Designing an antibody Fv against a BrnT family toxin

A binder for this site has to cover exposed nonpolar side chains while accommodating the charged and polar groups among them, which are costly to pull out of water. The target is a BrnT family toxin from Alphaproteobacteria, possibly just one domain of it, and the site spans helices, strands and loops.

Target sequence: MEFEWDEAKDRANRAKHGIGFEEAARVFLAAHVTVAARPGPDGEARWKVLGPLKRGMIAAVIHTDRQGRIRIISARPAKRRERRIYYGTDSPGQT

Starting antibody Fv: VH: QVQLVQSGAEVKKPGASVKVSCKASGYTFTNDDLNWMRQAPGQGLEWMGWINTNPGVTKYADKFQGRVTFTLDTSISTAYMELSRLRSDDTAVYYCARSDLDLLALDYWGQGTLVTVSS VL: DVVMTQSPLSLPVTLGQPASISCRSSQSLLFVGRYDFLHWYLQKPGQSPQLLIYKASNRFSGVPDRFSGSGSGTDFTLKISRVEAEDVGVYYCMQFLQPPWTFGQGTKLEIK

Predicted starting complex, target first:
Amino acid sequence: MEFEWDEAKDRANRAKHGIGFEEAARVFLAAHVTVAARPGPDGEARWKVLGPLKRGMIAAVIHTDRQGRIRIISARPAKRRERRIYYGTDSPGQT
Amino acid sequence: QVQLVQSGAEVKKPGASVKVSCKASGYTFTNDDLNWMRQAPGQGLEWMGWINTNPGVTKYADKFQGRVTFTLDTSISTAYMELSRLRSDDTAVYYCARSDLDLLALDYWGQGTLVTVSS
Amino acid sequence: DVVMTQSPLSLPVTLGQPASISCRSSQSLLFVGRYDFLHWYLQKPGQSPQLLIYKASNRFSGVPDRFSGSGSGTDFTLKISRVEAEDVGVYYCMQFLQPPWTFGQGTKLEIK
């Protein structure tokens, strides 16, 4: 798995959300759910990965694929609806 | 203190299914992922997939997609692996192992469950 | 899939002597320019695998300091400075960067 990102976006994401893209990339190495995200400016497909980044925190990591590389666009704590998707709160057998 | 205790050995006929259990103790079951591996006699290790223990997000290796199912009973800290349409080349020792979220490594393994498939 | 290749596959060693095992991956295991997601396991006779070294060079809890790991990218080495009788078994390298997780073929260490 190879990752890339814009260094300026990484700095902005750290300032805004307290999450660096190096840390965010770890979500791909644990159990996660992937959903479609809103496309980029040129209609480029984007994906949202929902998964644990720290104990007790689910992150939402937005990325696109570029020639076999994962380009990280943003990373933040998951919102309530995104946590519901990850935890499957409408699924039978949930605790 | 971390322990993963698996169910006992099983003998099955081709075409049957097997369900192997993995009971966890010594840590908070819902905090880490579980992985399933197998090892055919005299062979190396093969990853079958993972399940996170809350809420049960699964990923199956492509080779096993459509034949394997991972499930949980969190009330007794137990995970299950079910493999269907068994063939003789499914004869192996099956392992569960914890993927520690901080290490991102399989740090503790169950003792293994021998599944023998013979006609 | 990432192919993991170990050398040697059979390693007879005299007690108290050093041992060295090589592991090569078909793709770089370097994560974000910082960590190599390469792990080493020992499977003793009749037992399940146990973690020895994680992320190329970190000893797992309870692992004696005679075990060390080194390397980066595609080439990795496990060293045992002085082999003990309890070190007998099969050693596996494992990559944890690209699903499916894959293992080397194993290196059987024996006392000669």
């Amino acid at each position: 798995m190879e990752f890339e990102w814009d260094e300026a976006k990484d700095r902005a994401n750290r300032a805004k959300h307290g999450i660096g893209f190096e840390e965010a990339a770890r979500v791909f190495l644990a159990a996660h759910v992937t959903v479609a995200a809103r496309p980029g400016p040129d209609g480029e497909a984007r994906w949202k990965v929902l998964g644990p980044l720290k104990r007790g925190m689910i992150a939402a990591v937005i990325h696109t694929d570029r020639q076999g590389r994962i380009r990280i666009i943003s990373a933040r704590p998951a919102k309530r609806r995104e946590r519901r998707i990850y935890y499957g709160t409408d699924s039978p057998g949930q605790t | 203190q971390v322990q993963l205790v698996q169910s006992g050995a099983e003998v099955k006929k081709p075409g049957a299914s097997v369900k192997v259990s993995c009971k966890a103790s010594g840590y908070t079951f819902t905090n880490d992922d579980l992985n399933w591996m197998r090892q055919a006699p005299g062979q190396g290790l093969e990853w079958m997939g993972w399940i996170n223990t809350n809420p049960g997000v699964t990923k199956y290796a492509d080779k096993f997609q459509g034949r394997v199912t991972f499930t949980l009973d969190t009330s007794i800290s137990t995970a299950y692996m079910e493999l269907s349409r068994l063939r003789s080349d499914d004869t192996a020792v099956y392992y569960c192992a914890r993927s520690d979220l901080d290490l991102l490594a399989l740090d503790y393994w169950g003792q293994g469950t021998l599944v023998t498939v013979s006609s | 899939d990432v192919v993991m290749t170990q050398s040697p596959l059979s390693l007879p060693v005299t007690l108290g002597q050093p041992a060295s095992i090589s592991c090569r991956s078909s793709q770089s295991l370097l994560f974000v320019g910082r960590y190599d997601f390469l792990h080493w396991y020992l499977q003793k006779p009749g037992q399940s695998p146990q973690l020895l070294i994680y992320k190329a060079s970190n000893r797992f809890s309870g692992v004696p300091d005679r075990f060390s790991g080194s390397g980066s990218g595609t080439d990795f080495t496990l060293k045992i400075s002085r082999v003990e009788a309890e070190d007998v078994g099969v050693y596996y390298c494992m990559q944890f960067l690209q699903p499916p997780w894959t293992f080397g073929q194993g290196t059987k260490l024996e006392i000669k």

The prefixes H: and L: mark the binder's heavy and light chains, and residues without a prefix belong to the target. Numbering is sequential along each chain and follows no antibody scheme. All structures and effects here come from computation, not experiment. Each round makes one substitution in the parent sequence, the best design so far.

1. Does changing L:valine 32 to isoleucine enhance binding? No, it is predicted to reduce binding, so valine stays. In CDR-L1, L:Val32 rests against Phe3, Trp5 and Glu22. The extra carbon of isoleucine may crowd this spot, but the variant cannot be placed reliably on the target, so that is only a guess.

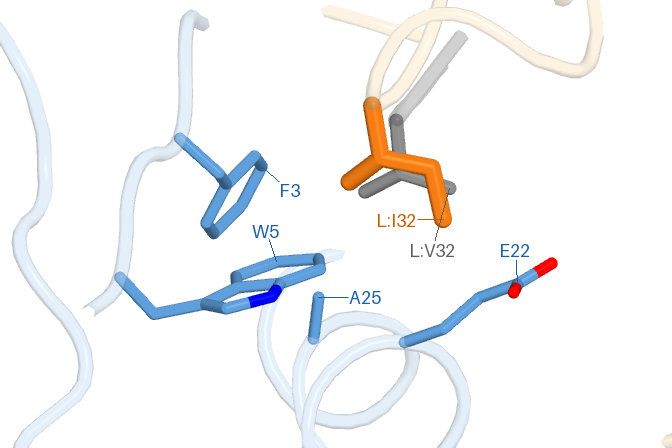
L:valine 32 to isoleucine, with the old side chain in gray, the new one in orange, and target residues Phe3, Trp5, Glu22 and Ala25 in blue. The close-ups each come from a single predicted structure, whose polar contacts are dashed; only those that persist from model to model count as bonds in the text.

2. How does H:proline 55 to alanine change binding? It boosts predicted binding greatly, and the variant becomes the parent sequence. Like proline, alanine at this CDR-H2 position lies against Tyr86 and Tyr87. Elsewhere, H:Asn54 gains a hydrogen bond to Tyr87 and H:Leu101 reaches Lys54, while H:Trp50 loses touch with Leu29. Removing the rigid ring may let the loop settle better against the tyrosines.

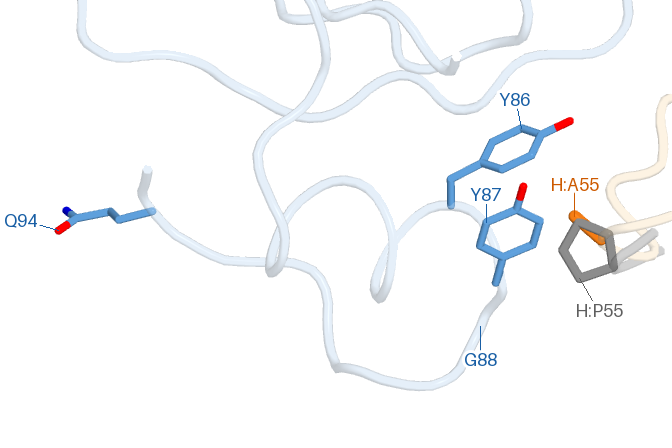
H:proline 55 to alanine, shown with Tyr86 and Tyr87 of the target.

3. Does H:asparagine 52 to proline make a better, worse or equivalent binder? A worse one, by prediction, and it is set aside. H:Asn52 in CDR-H2 touches Ala31 and hydrogen-bonds to Tyr86, whereas proline, with no polar side chain, keeps only the Ala31 contact. Among other shifts, H:Asn54 moves its hydrogen bond from Tyr87 to Tyr86, and H:Leu101 leaves Lys54 and Arg55. The rearrangement apparently cannot make up for the asparagine.

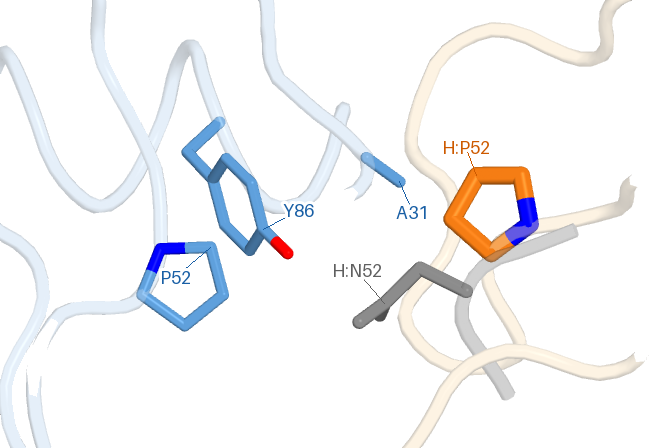
H:asparagine 52 to proline, shown with Ala31, Pro52 and Tyr86 of the target.

4. Does H:asparagine 54 to leucine reduce affinity? Yes, modelled affinity falls, so asparagine remains. Leucine still leans on Tyr87 from CDR-H2 but cannot hydrogen-bond to it as the amide does. A tyrosine offers both a ring and polar atoms, and this position seems to benefit from engaging both.

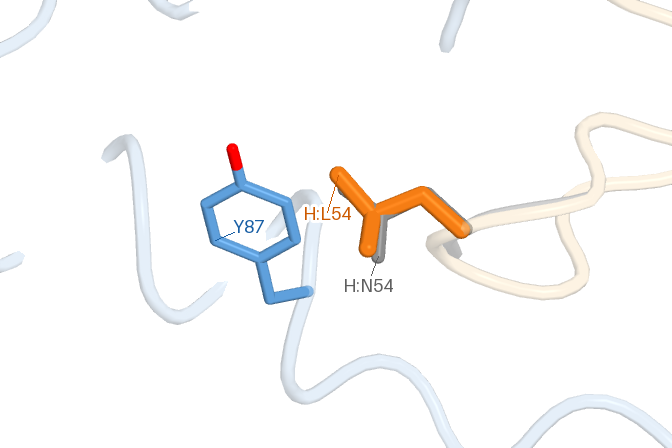
H:asparagine 54 to leucine, beside the target's Tyr87.

5. Is L:arginine 34 to glycine an improvement on the parent sequence? No, it is a predicted step backward and is dropped. L:Arg34 in CDR-L1 lies along Glu22 and forms a salt bridge with it, while glycine makes no lasting contact. The lost charge pair is the likely cause, though glycine may also loosen the loop.

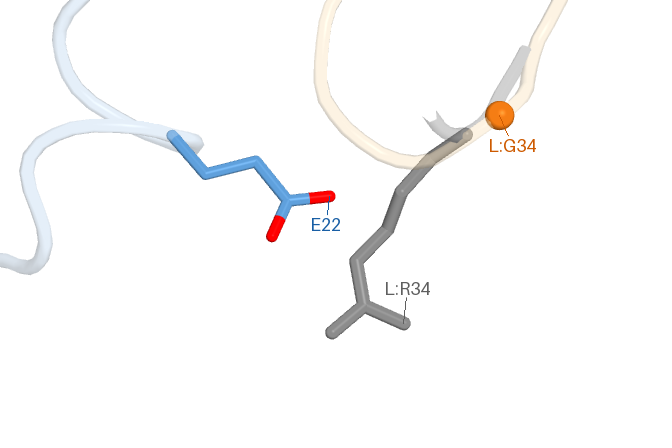
L:arginine 34 to glycine, beside the target's Glu22.

6. What does L:leucine 97 to arginine do to binding? It enhances computed binding and is carried forward. Leucine in CDR-L3 simply touches Met1, but arginine hydrogen-bonds to the Met1 backbone and forms a salt bridge with Glu2. H:Val57 also gains contact with Ala31. A long, positive hydrogen-bond donor appears to suit the backbone and acidic side chain at the start of the target.

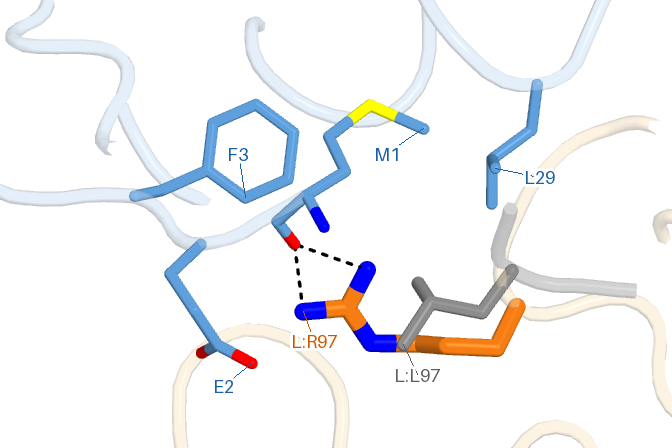
L:leucine 97 to arginine, shown with Met1, Glu2, Phe3 and Leu29 of the target.

7. Does changing L:phenylalanine 31 to lysine enhance binding? No, predicted binding drops sharply, and phenylalanine is kept. Its ring extends from CDR-L1 to sit among Phe3, Ala25, Arg26 and Leu29. The variant yields no trustworthy structure of the complex, but a positive charge would plausibly be unwelcome in a largely nonpolar patch next to an arginine.

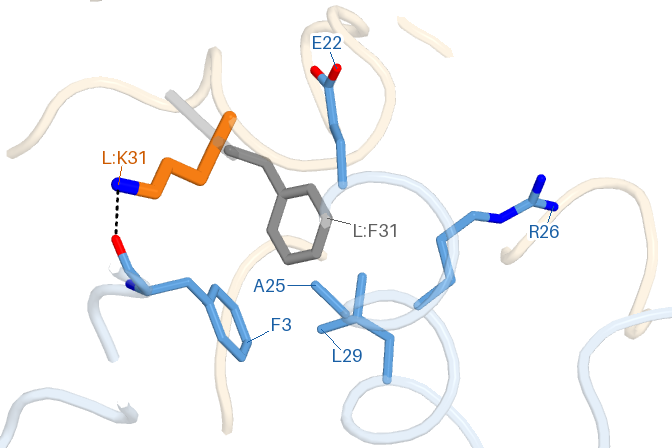
L:phenylalanine 31 to lysine, shown with Phe3, Glu22, Ala25, Arg26 and Leu29 of the target.

8. How does H:asparagine 31 to aspartate change binding? It erodes modelled binding and is not adopted. H:Asn31 in CDR-H1 rests against Arg55. An acid might seem a natural partner for that arginine, yet the aspartate makes a backbone hydrogen bond to it and no salt bridge. The contacts do not clearly explain the loss.

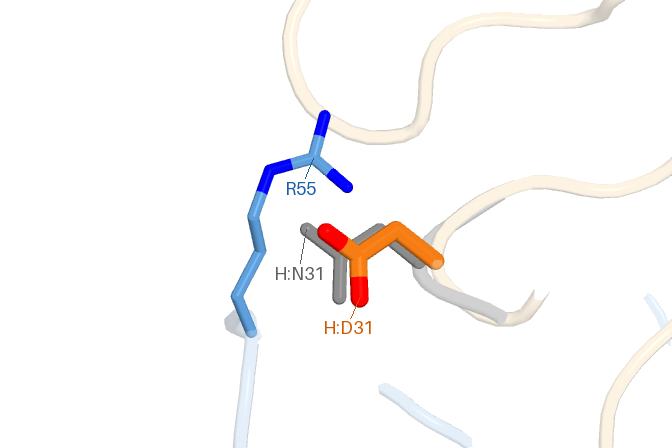
H:asparagine 31 to aspartate, beside the target's Arg55.

9. Is the binder better, worse or equivalent with H:aspartate 32 to tyrosine? It is predicted to be far worse, so aspartate stays. H:Asp32 in CDR-H1 forms a salt bridge with Arg55, whereas tyrosine finds no stable partner. H:Asp33 also loses its packing against Ala31, and H:Leu101 parts from Lys54 and Arg55. The charge pair may therefore help hold the surrounding interface in place.

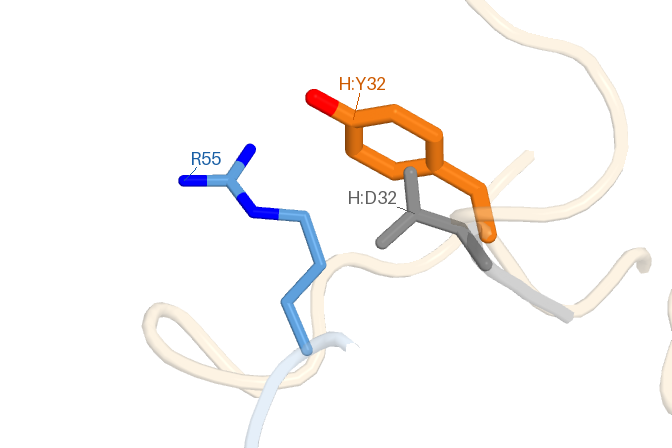
H:aspartate 32 to tyrosine, beside the target's Arg55.

10. Does L:phenylalanine 31 to methionine reduce affinity? Yes, computed affinity declines, and the parent sequence stands. Methionine preserves the contacts with Phe3, Ala25 and Leu29 but misses Arg26, and H:Asn31 slips off Arg55. A flexible nonpolar chain seems to do only part of the job of the broad aromatic ring, though it costs less than lysine.

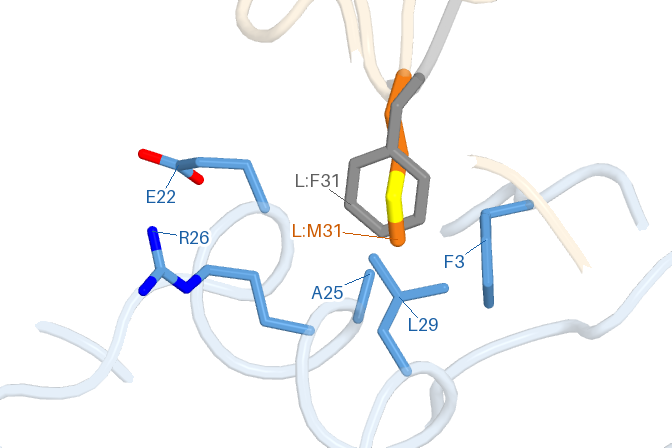
L:phenylalanine 31 to methionine, shown with Phe3, Glu22, Ala25, Arg26 and Leu29 of the target.

11. Is H:alanine 55 to tyrosine an improvement? No, the prediction is a step backward, and alanine is retained. Tyrosine reaches Ile58 as well as Tyr86 and Tyr87, but H:Asn52 no longer packs against Ala31, nor H:Asn54 against Tyr87. Together with round 2, this suggests that a small, unconstrained residue here lets its neighbours fit best.

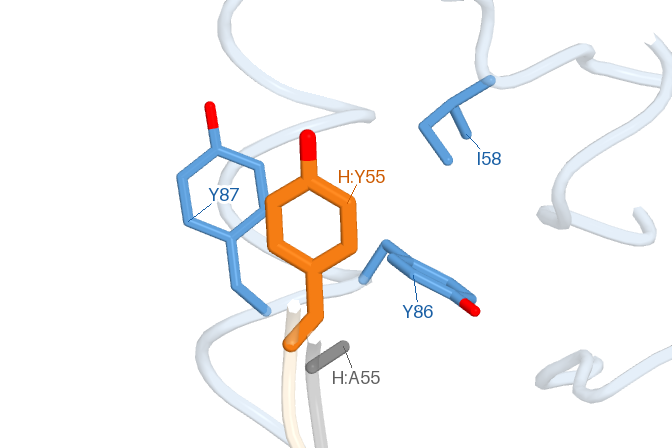
H:alanine 55 to tyrosine, shown with Ile58, Tyr86 and Tyr87 of the target.

12. What does L:glutamine 98 to leucine do to binding? It severely impairs predicted binding and is discarded. Either residue touches Met1 from CDR-L3, but only glutamine hydrogen-bonds to its backbone. H:Leu101 also loses Lys54 and Arg55. Covering a polar backbone group without giving it a partner may account for part of the penalty.

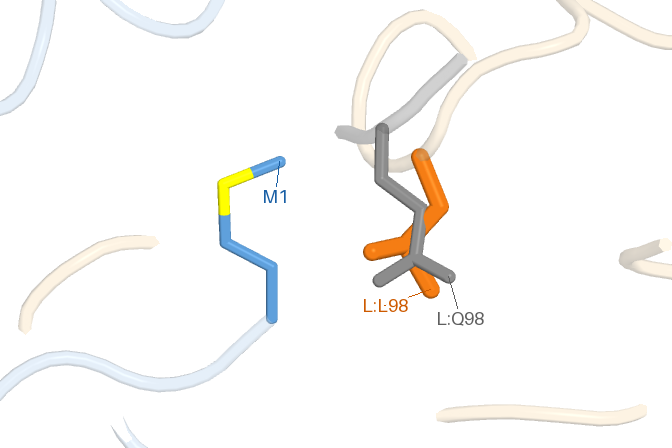
L:glutamine 98 to leucine, beside the target's Met1.

13. Does changing H:leucine 104 to valine enhance binding? No, binding is expected to be much weaker, so leucine remains. H:Leu104 in CDR-H3 spans Arg26 and Leu29, while the shorter valine reaches only Leu29. H:Asn31 and H:Leu101 also lose Arg55, and H:Val57 loses Tyr86. Since both side chains are nonpolar, length and shape probably make the difference.

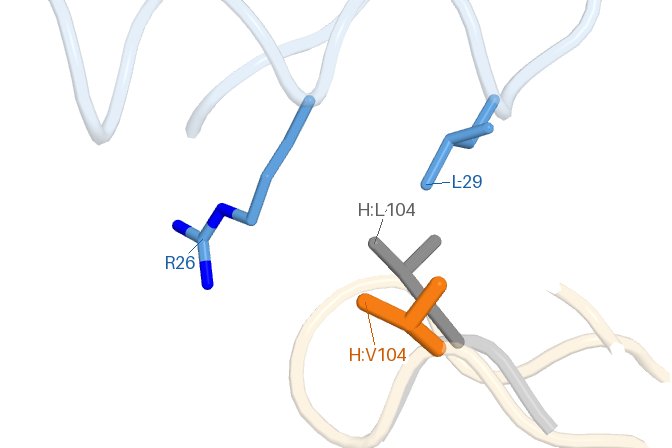
H:leucine 104 to valine, shown with Arg26 and Leu29 of the target.

14. How does L:phenylalanine 37 to leucine change binding? It boosts modelled binding and joins the parent sequence. L:Phe37 in CDR-L1 sits against Leu29, which leucine only grazes. The backbone hydrogen bond from H:Asp102 to Arg26 disappears, but so does a close approach between the positive L:Lys55 and Arg26. Relief of that repulsion may outweigh the lost contacts.

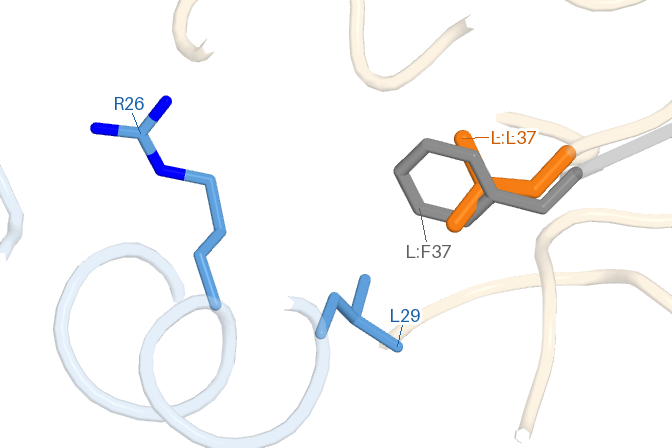
L:phenylalanine 37 to leucine, shown with Arg26 and Leu29 of the target.

15. In the current parent sequence, does L:valine 32 to isoleucine give a better, worse or equivalent binder? Again the prediction is worse, and valine stays. This time the contacts can be read: isoleucine keeps Phe3, Trp5 and Glu22 and adds Ala25. They do not explain the decline, though the added bulk may strain a space that valine already fills.

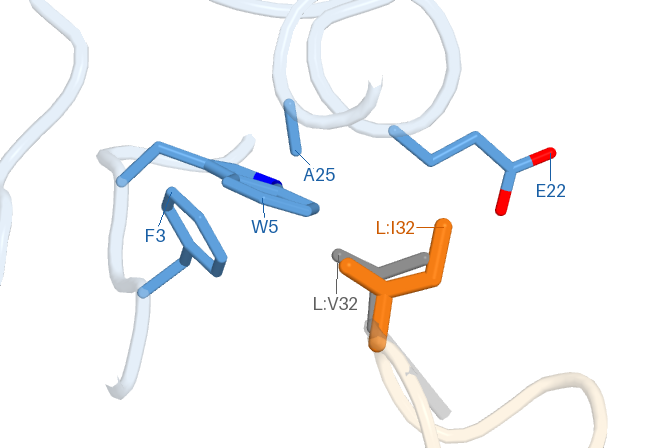
L:valine 32 to isoleucine, shown with Phe3, Trp5, Glu22 and Ala25 of the target.

16. Does H:leucine 106 to phenylalanine reduce affinity? Yes, it lowers predicted affinity and is left out. Neither residue at this CDR-H3 position makes sustained contact with the target, so the effect is presumably indirect, perhaps through the shape of the loop. H:Asp102 loses its salt bridge with Arg55, although that need not be the cause.

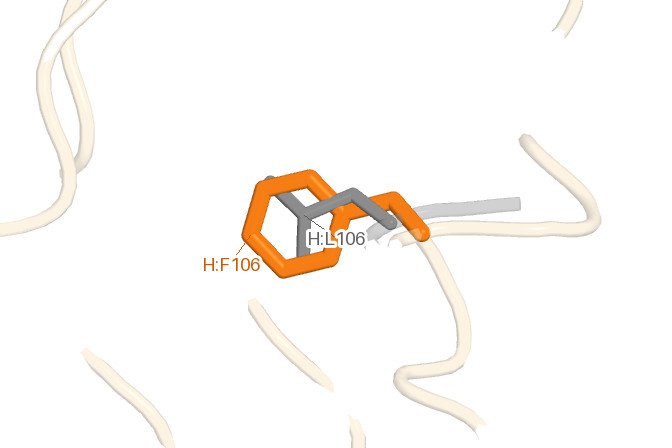
H:leucine 106 to phenylalanine, with no target residue near enough to be drawn.

17. Is H:aspartate 102 to glutamate an improvement? No, it is computed to be about on par, so aspartate is kept. H:Asp102 in CDR-H3 forms a salt bridge with Arg55, while the longer glutamate has no consistent contact. This bridge seems dispensable, perhaps because H:Asp32 and H:Asp100 also pair with Arg55. Its loss alone is thus unlikely to explain round 16.

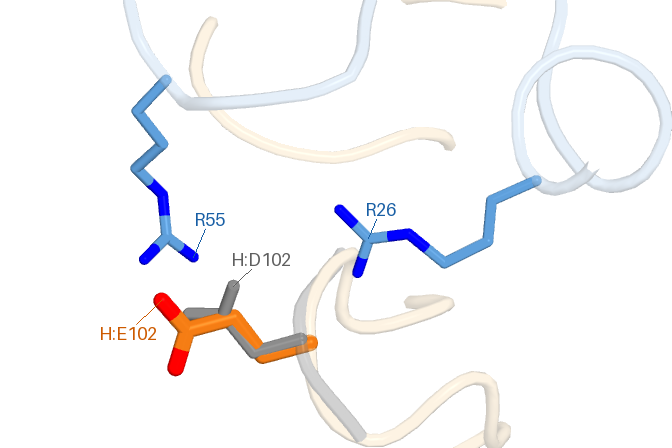
H:aspartate 102 to glutamate, shown with Arg26 and Arg55 of the target.

The best design overall comes from round 14 and combines H:proline 55 to alanine, L:leucine 97 to arginine and L:phenylalanine 37 to leucine. It is predicted to bind far better than the starting design, and its interface is modelled with confidence.

Final design: VH: QVQLVQSGAEVKKPGASVKVSCKASGYTFTNDDLNWMRQAPGQGLEWMGWINTNAGVTKYADKFQGRVTFTLDTSISTAYMELSRLRSDDTAVYYCARSDLDLLALDYWGQGTLVTVSS VL: DVVMTQSPLSLPVTLGQPASISCRSSQSLLFVGRYDLLHWYLQKPGQSPQLLIYKASNRFSGVPDRFSGSGSGTDFTLKISRVEAEDVGVYYCMQFRQPPWTFGQGTKLEIK

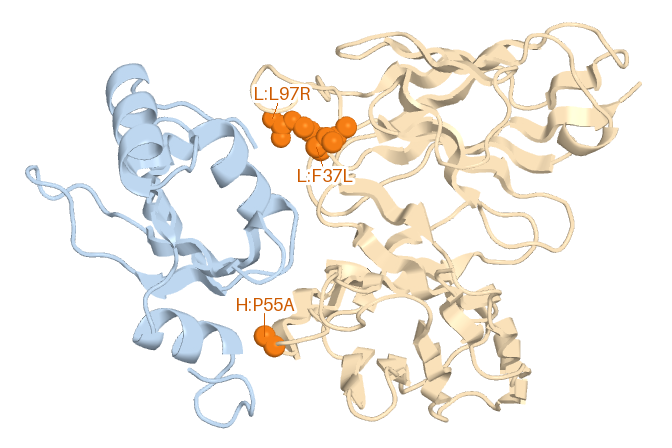
The whole final complex, with the target in pale blue, the binder in pale orange, and the side chains that differ from the start as orange spheres.

So what does this target want from a binder? On the surface around Phe3, Trp5, Ala25, Arg26 and Leu29, the predictions favor nonpolar side chains of closely matched size: an aromatic ring at L:31, a compact valine at L:32 and the reach of leucine at H:104. At L:37 they prefer leucine to phenylalanine, even though it makes less contact.

Around that patch, they favor specific polar partners. H:Asp32 pairs with Arg55, L:Arg34 with Glu22 and L:Arg97 with Glu2, while L:Gln98 hydrogen-bonds to the Met1 backbone. Tyr86 and Tyr87 are best served by the amides of H:Asn52 and H:Asn54, with a small alanine at H:55. H:Asp33, H:Trp50 and H:Asp100 also line the interface, but no substitution tests them.

The predictions argue against placing a positive charge in the nonpolar patch, trading hydrogen-bonding amides for nonpolar residues, removing the charge at H:32 or L:34, shortening H:104, or adding bulk at L:32, H:55 or H:106. Another acid at H:31 is also disfavored, despite the nearby Arg55. Throughout, they reward a good fit of shape and chemistry more than sheer extent of contact.